# Side-chain replacements in a minibinder against a bacterial DUF2442 domain

A surface rich in charged and polar groups poses a chemical problem: those groups already have water as a partner, and a binder must compensate for the water it displaces. This site, on a bacterial DUF2442 domain-containing protein, mixed acids, bases, hydroxyls and exposed backbone with a few hydrophobic side chains. The binder had 94 residues, with two helices and three strands. All structures and binding effects here were computed, and only experiments could confirm them.

Target sequence: MSKTAYRIAAVAALPGSRLRVEYVGGNLIEVDLSELIAGSRAMSHLADAEQFAAVRVGDYGWTVVWDDDAEMSSDRLMEMALEQRGRTDALEFRRWQERNHLSLNAAAEAIGLTRRTVSQYRTGVRPVPRTVALACKGWEAERDHAPV

Starting binder: SFAEDQRRAKELFEELMEELVDELNRRSPFRFYYVVQKDADDVYVKLVLEDEDGDEIVVASKYIGPDGWSERAVRRAVREKKRKADEVIEGLER

Predicted starting complex, target first:
Amino acid sequence: MSKTAYRIAAVAALPGSRLRVEYVGGNLIEVDLSELIAGSRAMSHLADAEQFAAVRVGDYGWTVVWDDDAEMSSDRLMEMALEQRGRTDALEFRRWQERNHLSLNAAAEAIGLTRRTVSQYRTGVRPVPRTVALACKGWEAERDHAPV
Amino acid sequence: SFAEDQRRAKELFEELMEELVDELNRRSPFRFYYVVQKDADDVYVKLVLEDEDGDEIVVASKYIGPDGWSERAVRRAVREKKRKADEVIEGLER
């Protein structure tokens, strides 16, 4: 699994088809899977609370797993939590980094941040300031038209 | 059968991706590998590059749904990943 995602340290099932997910390093999210379960062939059986409660950490923290057919990656769970919280700032920052094939260090170097700050933006721990969002766009514009 | 075709396509995919990764690792200073990421019904195949500092870059990610495994789709996905890898290698070596 890519090191640009964070490993899960613990997962717990909550009422209403929700998960509480703790990442290594202490970042804690809640994610609602009820819509996914309702619309998913692979996960529809998890509408049953007893089956949903069987969730465990898989693949050395890179997934959560219920069974052979039902699993979710650590990164998708983070992304869903950001979506459900309306954190479009973090989502756009993640998309900027991914579409430009930037590692954590390369993204930090590109716009004058630390690796820690990049991680905080990607995970929504810190709000992404408008100046940073504009710097990301400016970086792309400069790269596309960079003088020799 | 459908199930047999899916299994055969997955086996072909693994074979072609291993060959691609071996080729990329042989002709560049970077370390490549691939991962299969499952998110409920969604399956993604990601080609990953580890740079000289140990940082990872997702070079290409292709959606392959649970019913999307076919020999044609597999060959197309591997070609697309090779093309993306070539582009990223060229960009990093500049």

Each trial made several replacements in the binder and was compared with the parent sequence, the best design up to that point.

## Trial 1: I57S, V58Y, V88Q

With I57→S, V58→Y and V88→Q, the binder ranked worse and had no reliable pose. All three original residues had met target H101: I57 and V88 by packing, V58 through a backbone hydrogen bond. Making the two packing side chains polar may have removed useful cover from the histidine ring.

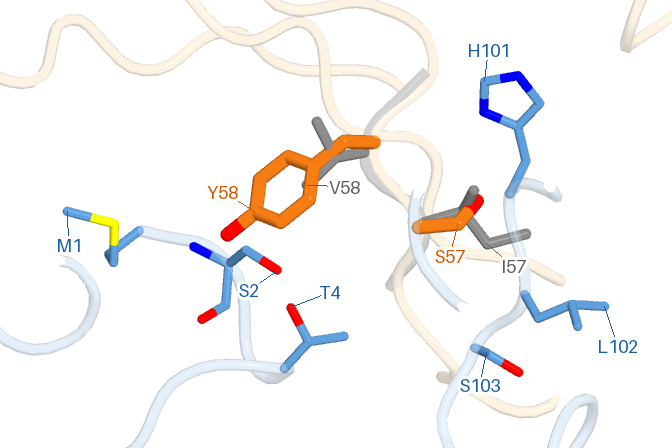
I57→S and V58→Y overlaid on the parent pose near target H101 and S103, with old side chains gray, new ones orange and target residues blue. In every panel, a dashed line is a polar contact in that particular model; the description keeps to bonds found in a majority of the models.

## Trial 2: Y33E, D41Y, D55Q, I57L

Y33→E, D41→Y, D55→Q and I57→L were predicted to diminish binding greatly, and the binder's placement became uncertain. Binder D41 had hydrogen-bonded to target S40 and the backbone of R41 and A42, while D55 had formed a salt bridge with target R115. Neither tyrosine nor glutamine supplies that negative charge.

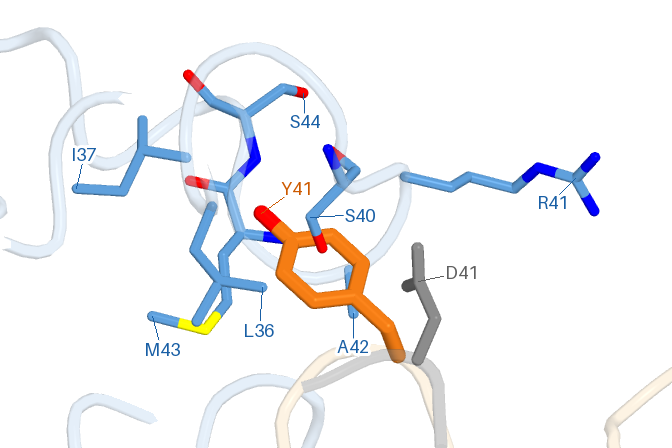
D41→Y overlaid on the parent pose beside target S40, R41 and A42.

## Trial 3: D39L, D41Y, E56V

The variant carrying D39→L, D41→Y and E56→V ranked far lower, without a dependable pose. Binder D39, on the first strand, had hydrogen-bonded to both the side chain and backbone of target S73. Leucine has a similar shape but no polar atoms to accept those bonds. Binder E56 had lain against target S2 and K3.

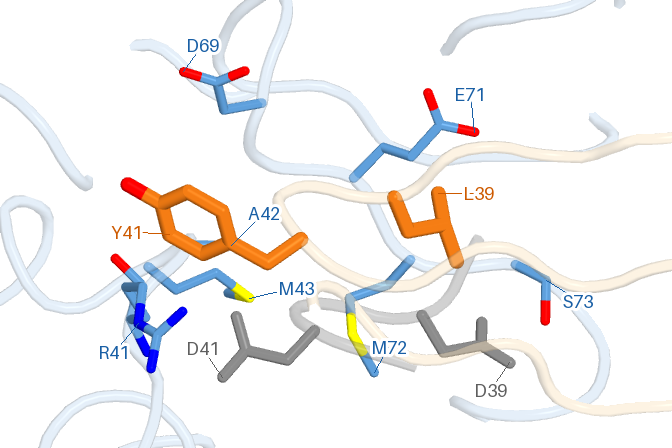
D39→L and D41→Y overlaid on the parent pose near target R41, A42 and S73.

## Trial 4: Y33M, D39E, D55L, V88Q

Together, Y33→M, D39→E, D55→L and V88→Q were far inferior by the score, and no pose could be trusted. Glutamate kept the charge at binder position 39, but its extra carbon may have overshot target S73. Leucine at 55 could not reproduce the polar bonds to target N105 and R115.

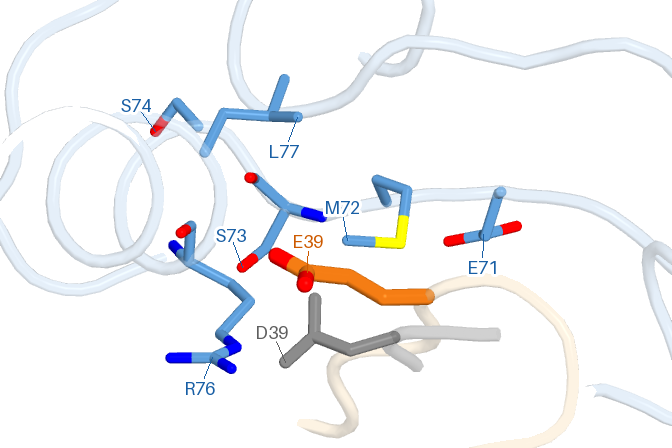
D39→E overlaid on the parent pose near target M72, S73 and R76.

## Trial 5: A40K, D55R, E56N

A40→K, D55→R and E56→N ranked far worse, leaving the pose unresolved. Binder A40, in a loop, had nestled against target L36 and M43, a hydrophobic setting that seems ill-suited to lysine. D55→R also reversed the charge that had paired with target R115, plausibly turning attraction into repulsion.

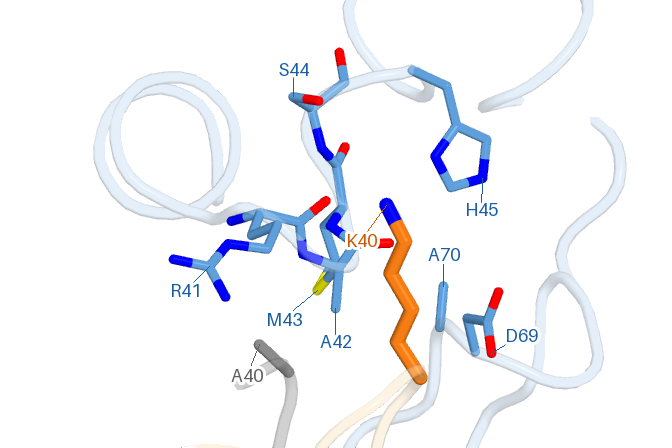
A40→K overlaid on the parent pose near target A42, M43 and D69.

## Trial 6: D39N, D41P, V59Y, V88A

A large drop in binding was predicted for D39→N, D41→P, V59→Y and V88→A. The model found no convincing placement. Asparagine removed the charge at binder position 39, and proline both constrained the loop and lacked the carboxylate that had bonded to target S40. Alanine at 88 offered less surface to target H101.

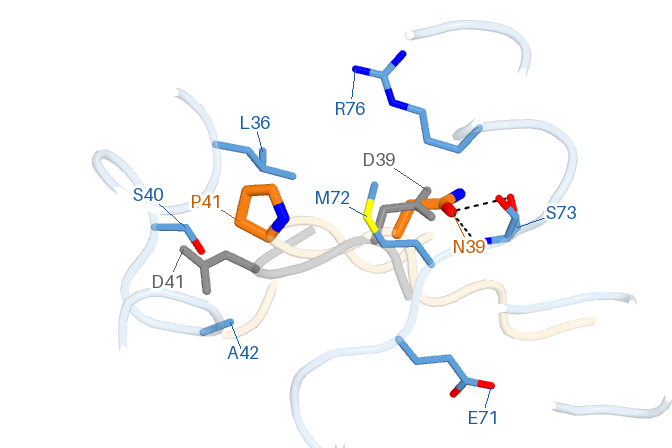
D39→N and D41→P with target S40, A42, S73 and R76.

## Trial 7: Y33F, K38Y, D39E, D41V

The combination of Y33→F, K38→Y, D39→E and D41→V ranked far lower, again with an uncertain pose. Binder Y33 had only grazed the target, and K38 had rested on target E71. The two aspartates had made more specific bonds, so their loss was the likelier cause.

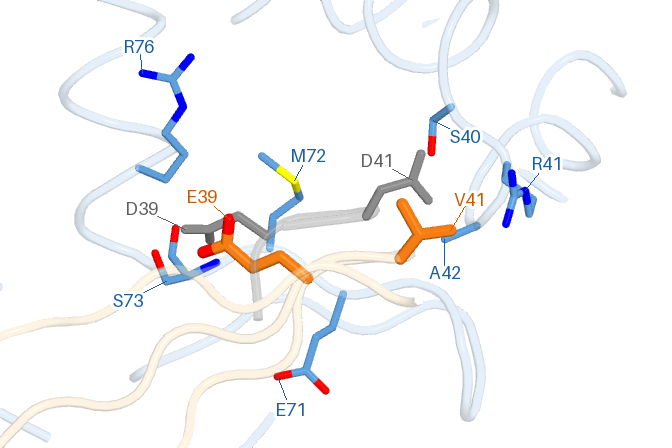
D41→V and D39→E overlaid on the parent pose near target S40, R41 and S73.

## Trial 8: L20M, K38I, S61K

L20→M, K38→I and S61→K ranked far better and became the parent sequence. On the binder's third strand, S61 had made no lasting contact, whereas K61 reached target E79 and E98 and formed salt bridges with both, despite the nearby positive charge of R94. Binder I38, a residue type that favors strands, still packed against target E71. M20 made no stable contact.

The pose also shifted. Binder F2 gained packing with target R41, and R7 paired with target D69. Binder Q37 moved from target S73 to T63, while A40 lost touch with target M43. The lysine's salt bridges were an appealing explanation, but no variant isolated them.

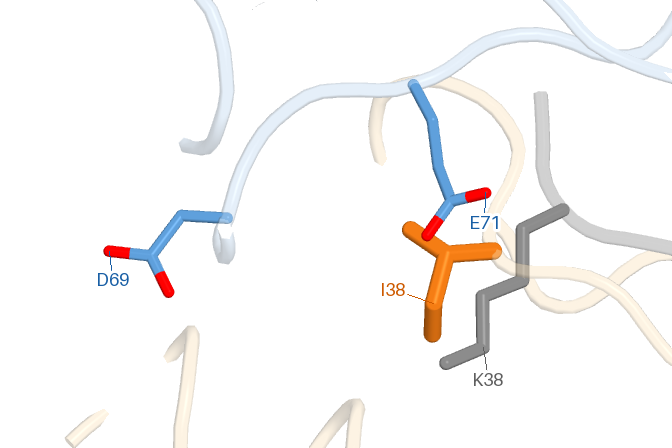
K38→I beside target D69 and E71.

## Trial 9: Q6R, A40Q, V58A, Y63N

Against the new parent sequence, Q6→R, A40→Q, V58→A and Y63→N ranked worse. Binder R6 gained a hydrogen bond to the backbone of target D69, and Q40 touched more of the target than alanine had. However, binder Y63 had packed on target R76 and hydrogen-bonded to its backbone and to E79, and the shorter asparagine kept none of this. Salt bridges from binder D39 and D42 to target R76 also disappeared, as did binder R7's to target D69.

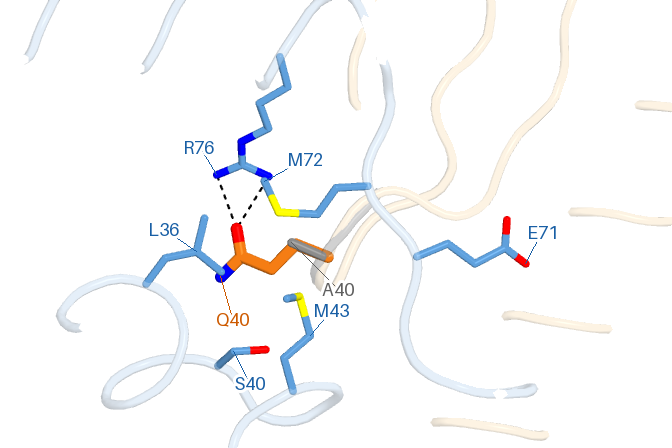
A40→Q among target L36, M43, E71 and R76.

## Trial 10: Q6R, F32L, Q37A, G91D

Q6→R, F32→L, Q37→A and G91→D were superior by the score and were carried forward. Binder R6, on the first helix, again bonded to the backbone of target D69, while R7 lost its salt bridge there. Binder A37 only brushed target T63, where glutamine had packed, and Y33 and V35 gained packing against target W62. The smaller side chain may have let the strand settle against that ring, although binder R31 also approached the like-charged target K3. Binder L32 and D91 made no persistent contacts.

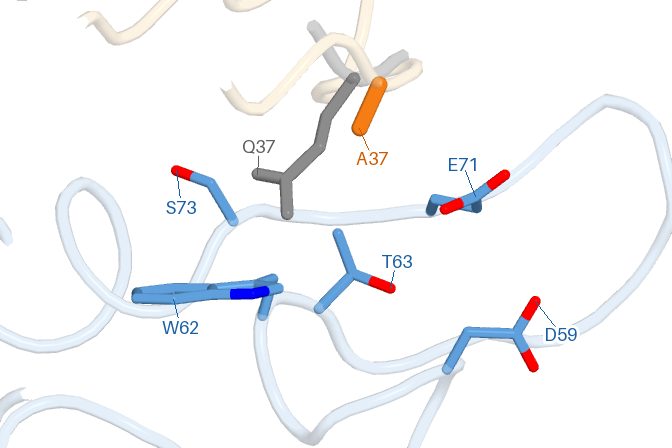
Q37→A near target W62, T63 and E71.

## Trial 11: I57D, K61R, K84R, V88I

I57→D, K61→R, K84→R and V88→I were predicted to diminish binding. Binder R61 kept both salt bridges but came near target R122 as well as R94. Binder D57 bonded to the backbone of target L104 and N105, giving up isoleucine's packing on H101 and S103. Target H101 still met binder R84 but lost position 88 and the backbone bond from V58, which may have outweighed the new bonds.

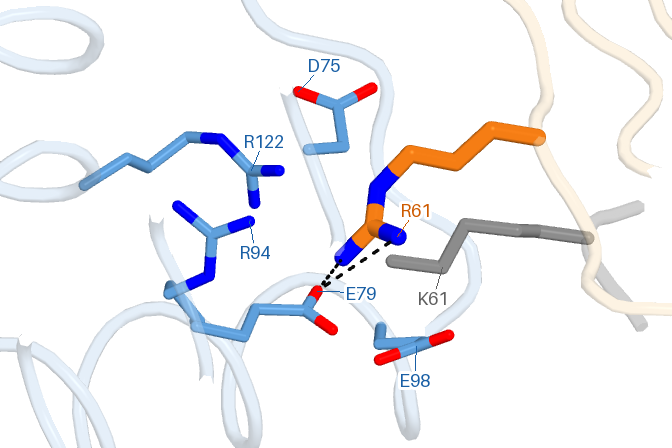
K61→R among target E79, R94, E98 and R122.

## Trial 12: F2Y, D39A, Y44F, E50L

The binder ranked lower with F2→Y, D39→A, Y44→F and E50→L. Alanine at 39 lost the hydrogen bonds to target S73 and the salt bridge to R76. Binder F44, on the second strand, still packed on target S73 and D75 but lacked the hydroxyl that had bonded to D75. Contacts at binder positions 2 and 50 were unchanged, pointing to the lost polar bonds as the probable cost.

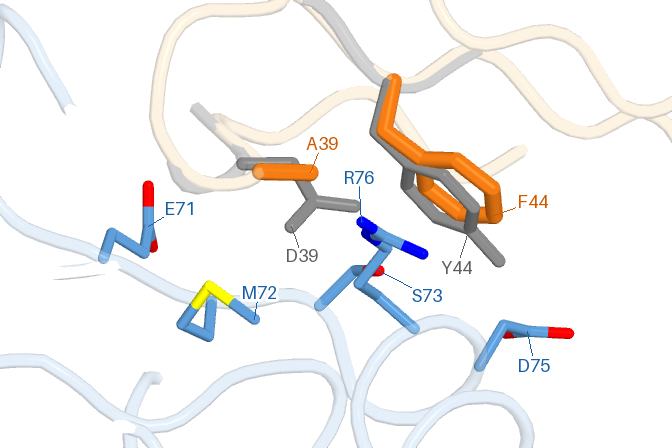
D39→A and Y44→F near target S73, D75 and R76.

## Trial 13: K46A, D55S, E56D, I57M

K46→A, D55→S, E56→D and I57→M proved inferior by the score. Binder A46 lost the salt bridge to target D75, and S55 only skimmed target S103, N105 and R115, where aspartate had been closely bonded. Binder D56 and M57 retained their packing. New hydrogen bonds from binder D51, D53 and V59 apparently did not make up for two missing charge pairs.

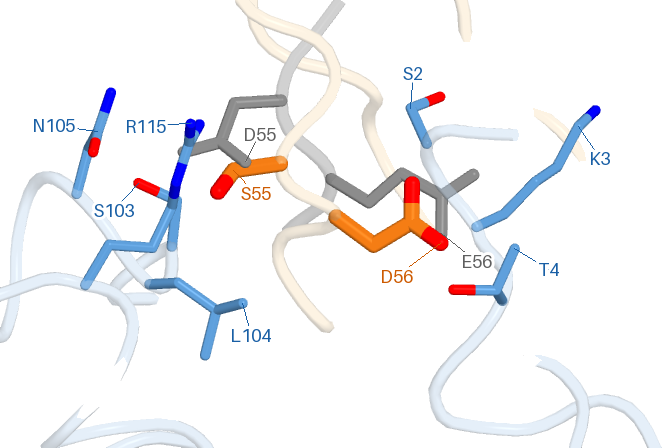
E56→D and D55→S near target K3, S103, N105 and R115.

## Trial 14: A37G, Y44M, V59T, R94Y

A37→G, Y44→M, V59→T and R94→Y ranked worse. Methionine at binder position 44 gave up both the ring's packing and its hydrogen bond to target D75. The other three positions had made little or no contact, though glycine at 37 may also have loosened the binder's first strand.

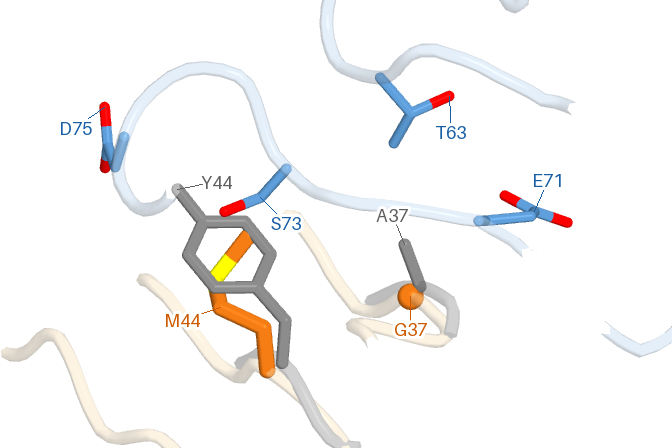
Y44→M and A37→G near target T63, E71, S73 and D75.

## Trial 15: A40R, V59S, K61Y

A40→R, V59→S and K61→Y were predicted to diminish binding sharply. Binder R40 made more contacts than alanine but put a positive charge beside target R76, whose salt bridge to binder D39 vanished. Binder Y61 hydrogen-bonded to target E79, yet a neutral ring could not keep lysine's salt bridges to E79 and E98. Charge complementarity seemed to matter more than added bulk.

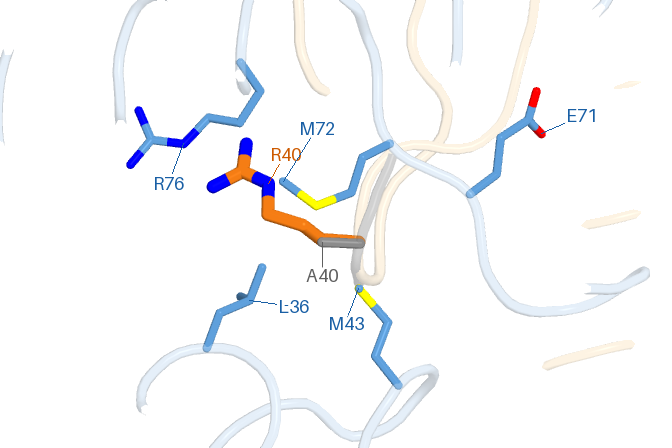
A40→R among target L36, M43, M72 and R76.

## Trial 16: I38M, A40G, D41N, Y63T

With I38→M, A40→G, D41→N and Y63→T, the design ranked lower. Binder M38 exchanged packing on target E71 for a backbone hydrogen bond. Binder G40 kept its own backbone bond to target E71 but had no methyl group for L36. Binder N41 preserved the loop's hydrogen bonds while losing packing on target R41, and T63 lost all of tyrosine's contacts. The thinner packing probably contributed.

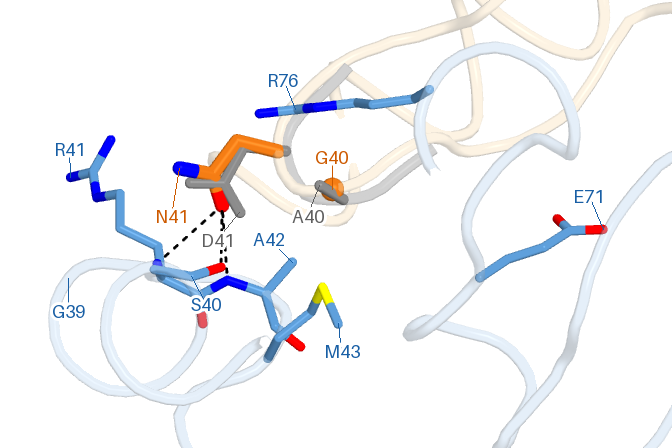
D41→N and A40→G near target S40, R41, A42 and E71.

## Trial 17: A40Q, D41N, Y63D

A40→Q, D41→N and Y63→D were inferior by the score. Binder Q40 spread onto target M43, M72 and R76, N41 kept its hydrogen bonds without its packing, and D63 made no lasting contact. As in trial 9, binder D39 and D42 lost their salt bridges to target R76. Crowding by glutamine or the absence of tyrosine could have disturbed that arginine.

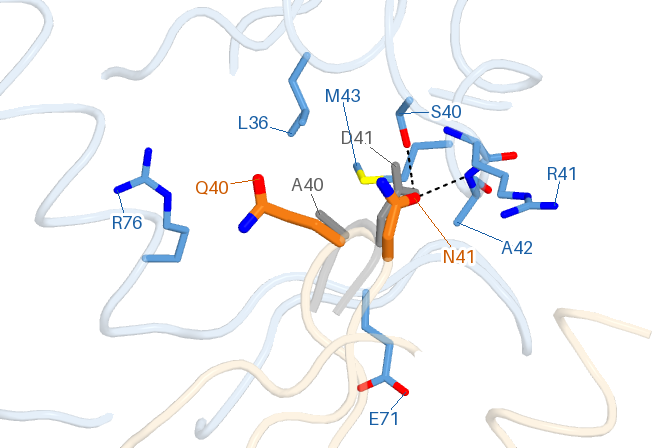
A40→Q and D41→N near target L36, S40, M43 and R76.

## Trial 18: D22E, A60E, K81F

D22→E, A60→E and K81→F ranked about level with the parent sequence and were not retained. None of these binder positions held a stable target contact before or after, consistent with the neutral result. Small shifts elsewhere included a salt bridge from binder K61 to target D75.

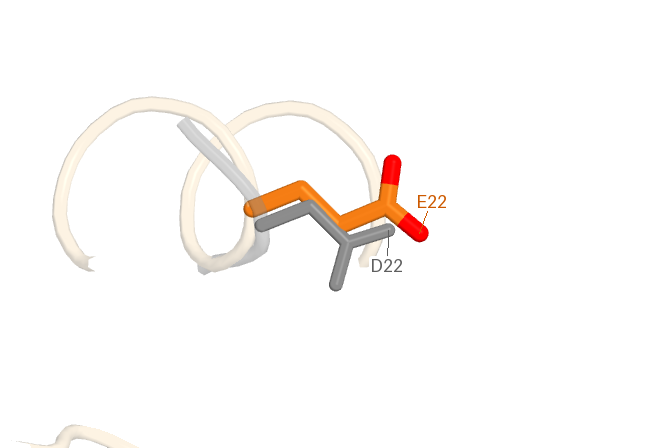
D22→E, with no target residue close enough to be drawn.

## The resulting design

The best design came from trial 10, combining Q6→R, F32→L, Q37→A and G91→D with the earlier L20→M, K38→I and S61→K. It ranked far higher than the starting binder, and its interface was predicted with confidence.

Final binder: SFAEDRRRAKELFEELMEEMVDELNRRSPFRLYYVVAIDADDVYVKLVLEDEDGDEIVVAKKYIGPDGWSERAVRRAVREKKRKADEVIEDLER

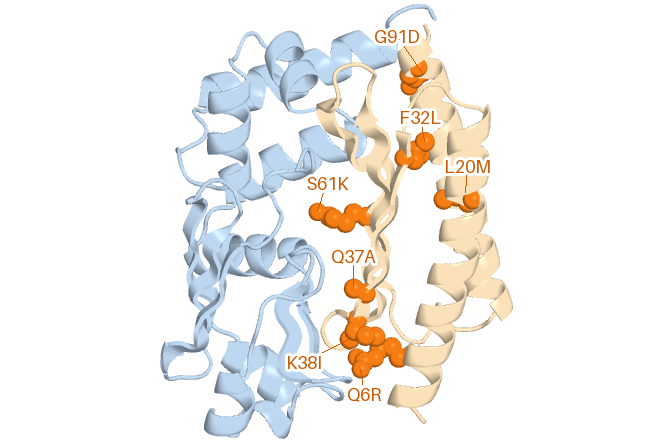
The final complex, with the target pale blue, the binder pale orange and side chains that differ from the start as orange spheres.

## What this target wants from a binder

Because replacements always came in groups, these preferences are inferences. The predictions favored short acidic side chains at three binder positions: D39 for target S73 and R76, D41 for the target's S40–A42 loop, and D55 for target S103, N105 and R115. Between the first two, alanine at 40 suited target L36, and variants with either glycine or longer side chains ranked lower.

The target's acidic residues were best met by binder K61, reaching E79 and E98, and K46, reaching D75. Tyrosines at binder positions 44 and 63 combined ring packing with hydrogen bonds to target D75 and E79. Hydrophobic packing came from binder I57 and V88 on target H101, and from Y33 and V35 on target W62.

The predictions argued against removing or lengthening the three aspartates, replacing the two hydrogen-bonding tyrosines, making position 57 polar, or placing positive charge near target R76 or R115. They favored side chains whose charge and reach matched a particular partner over those that simply touched more surface.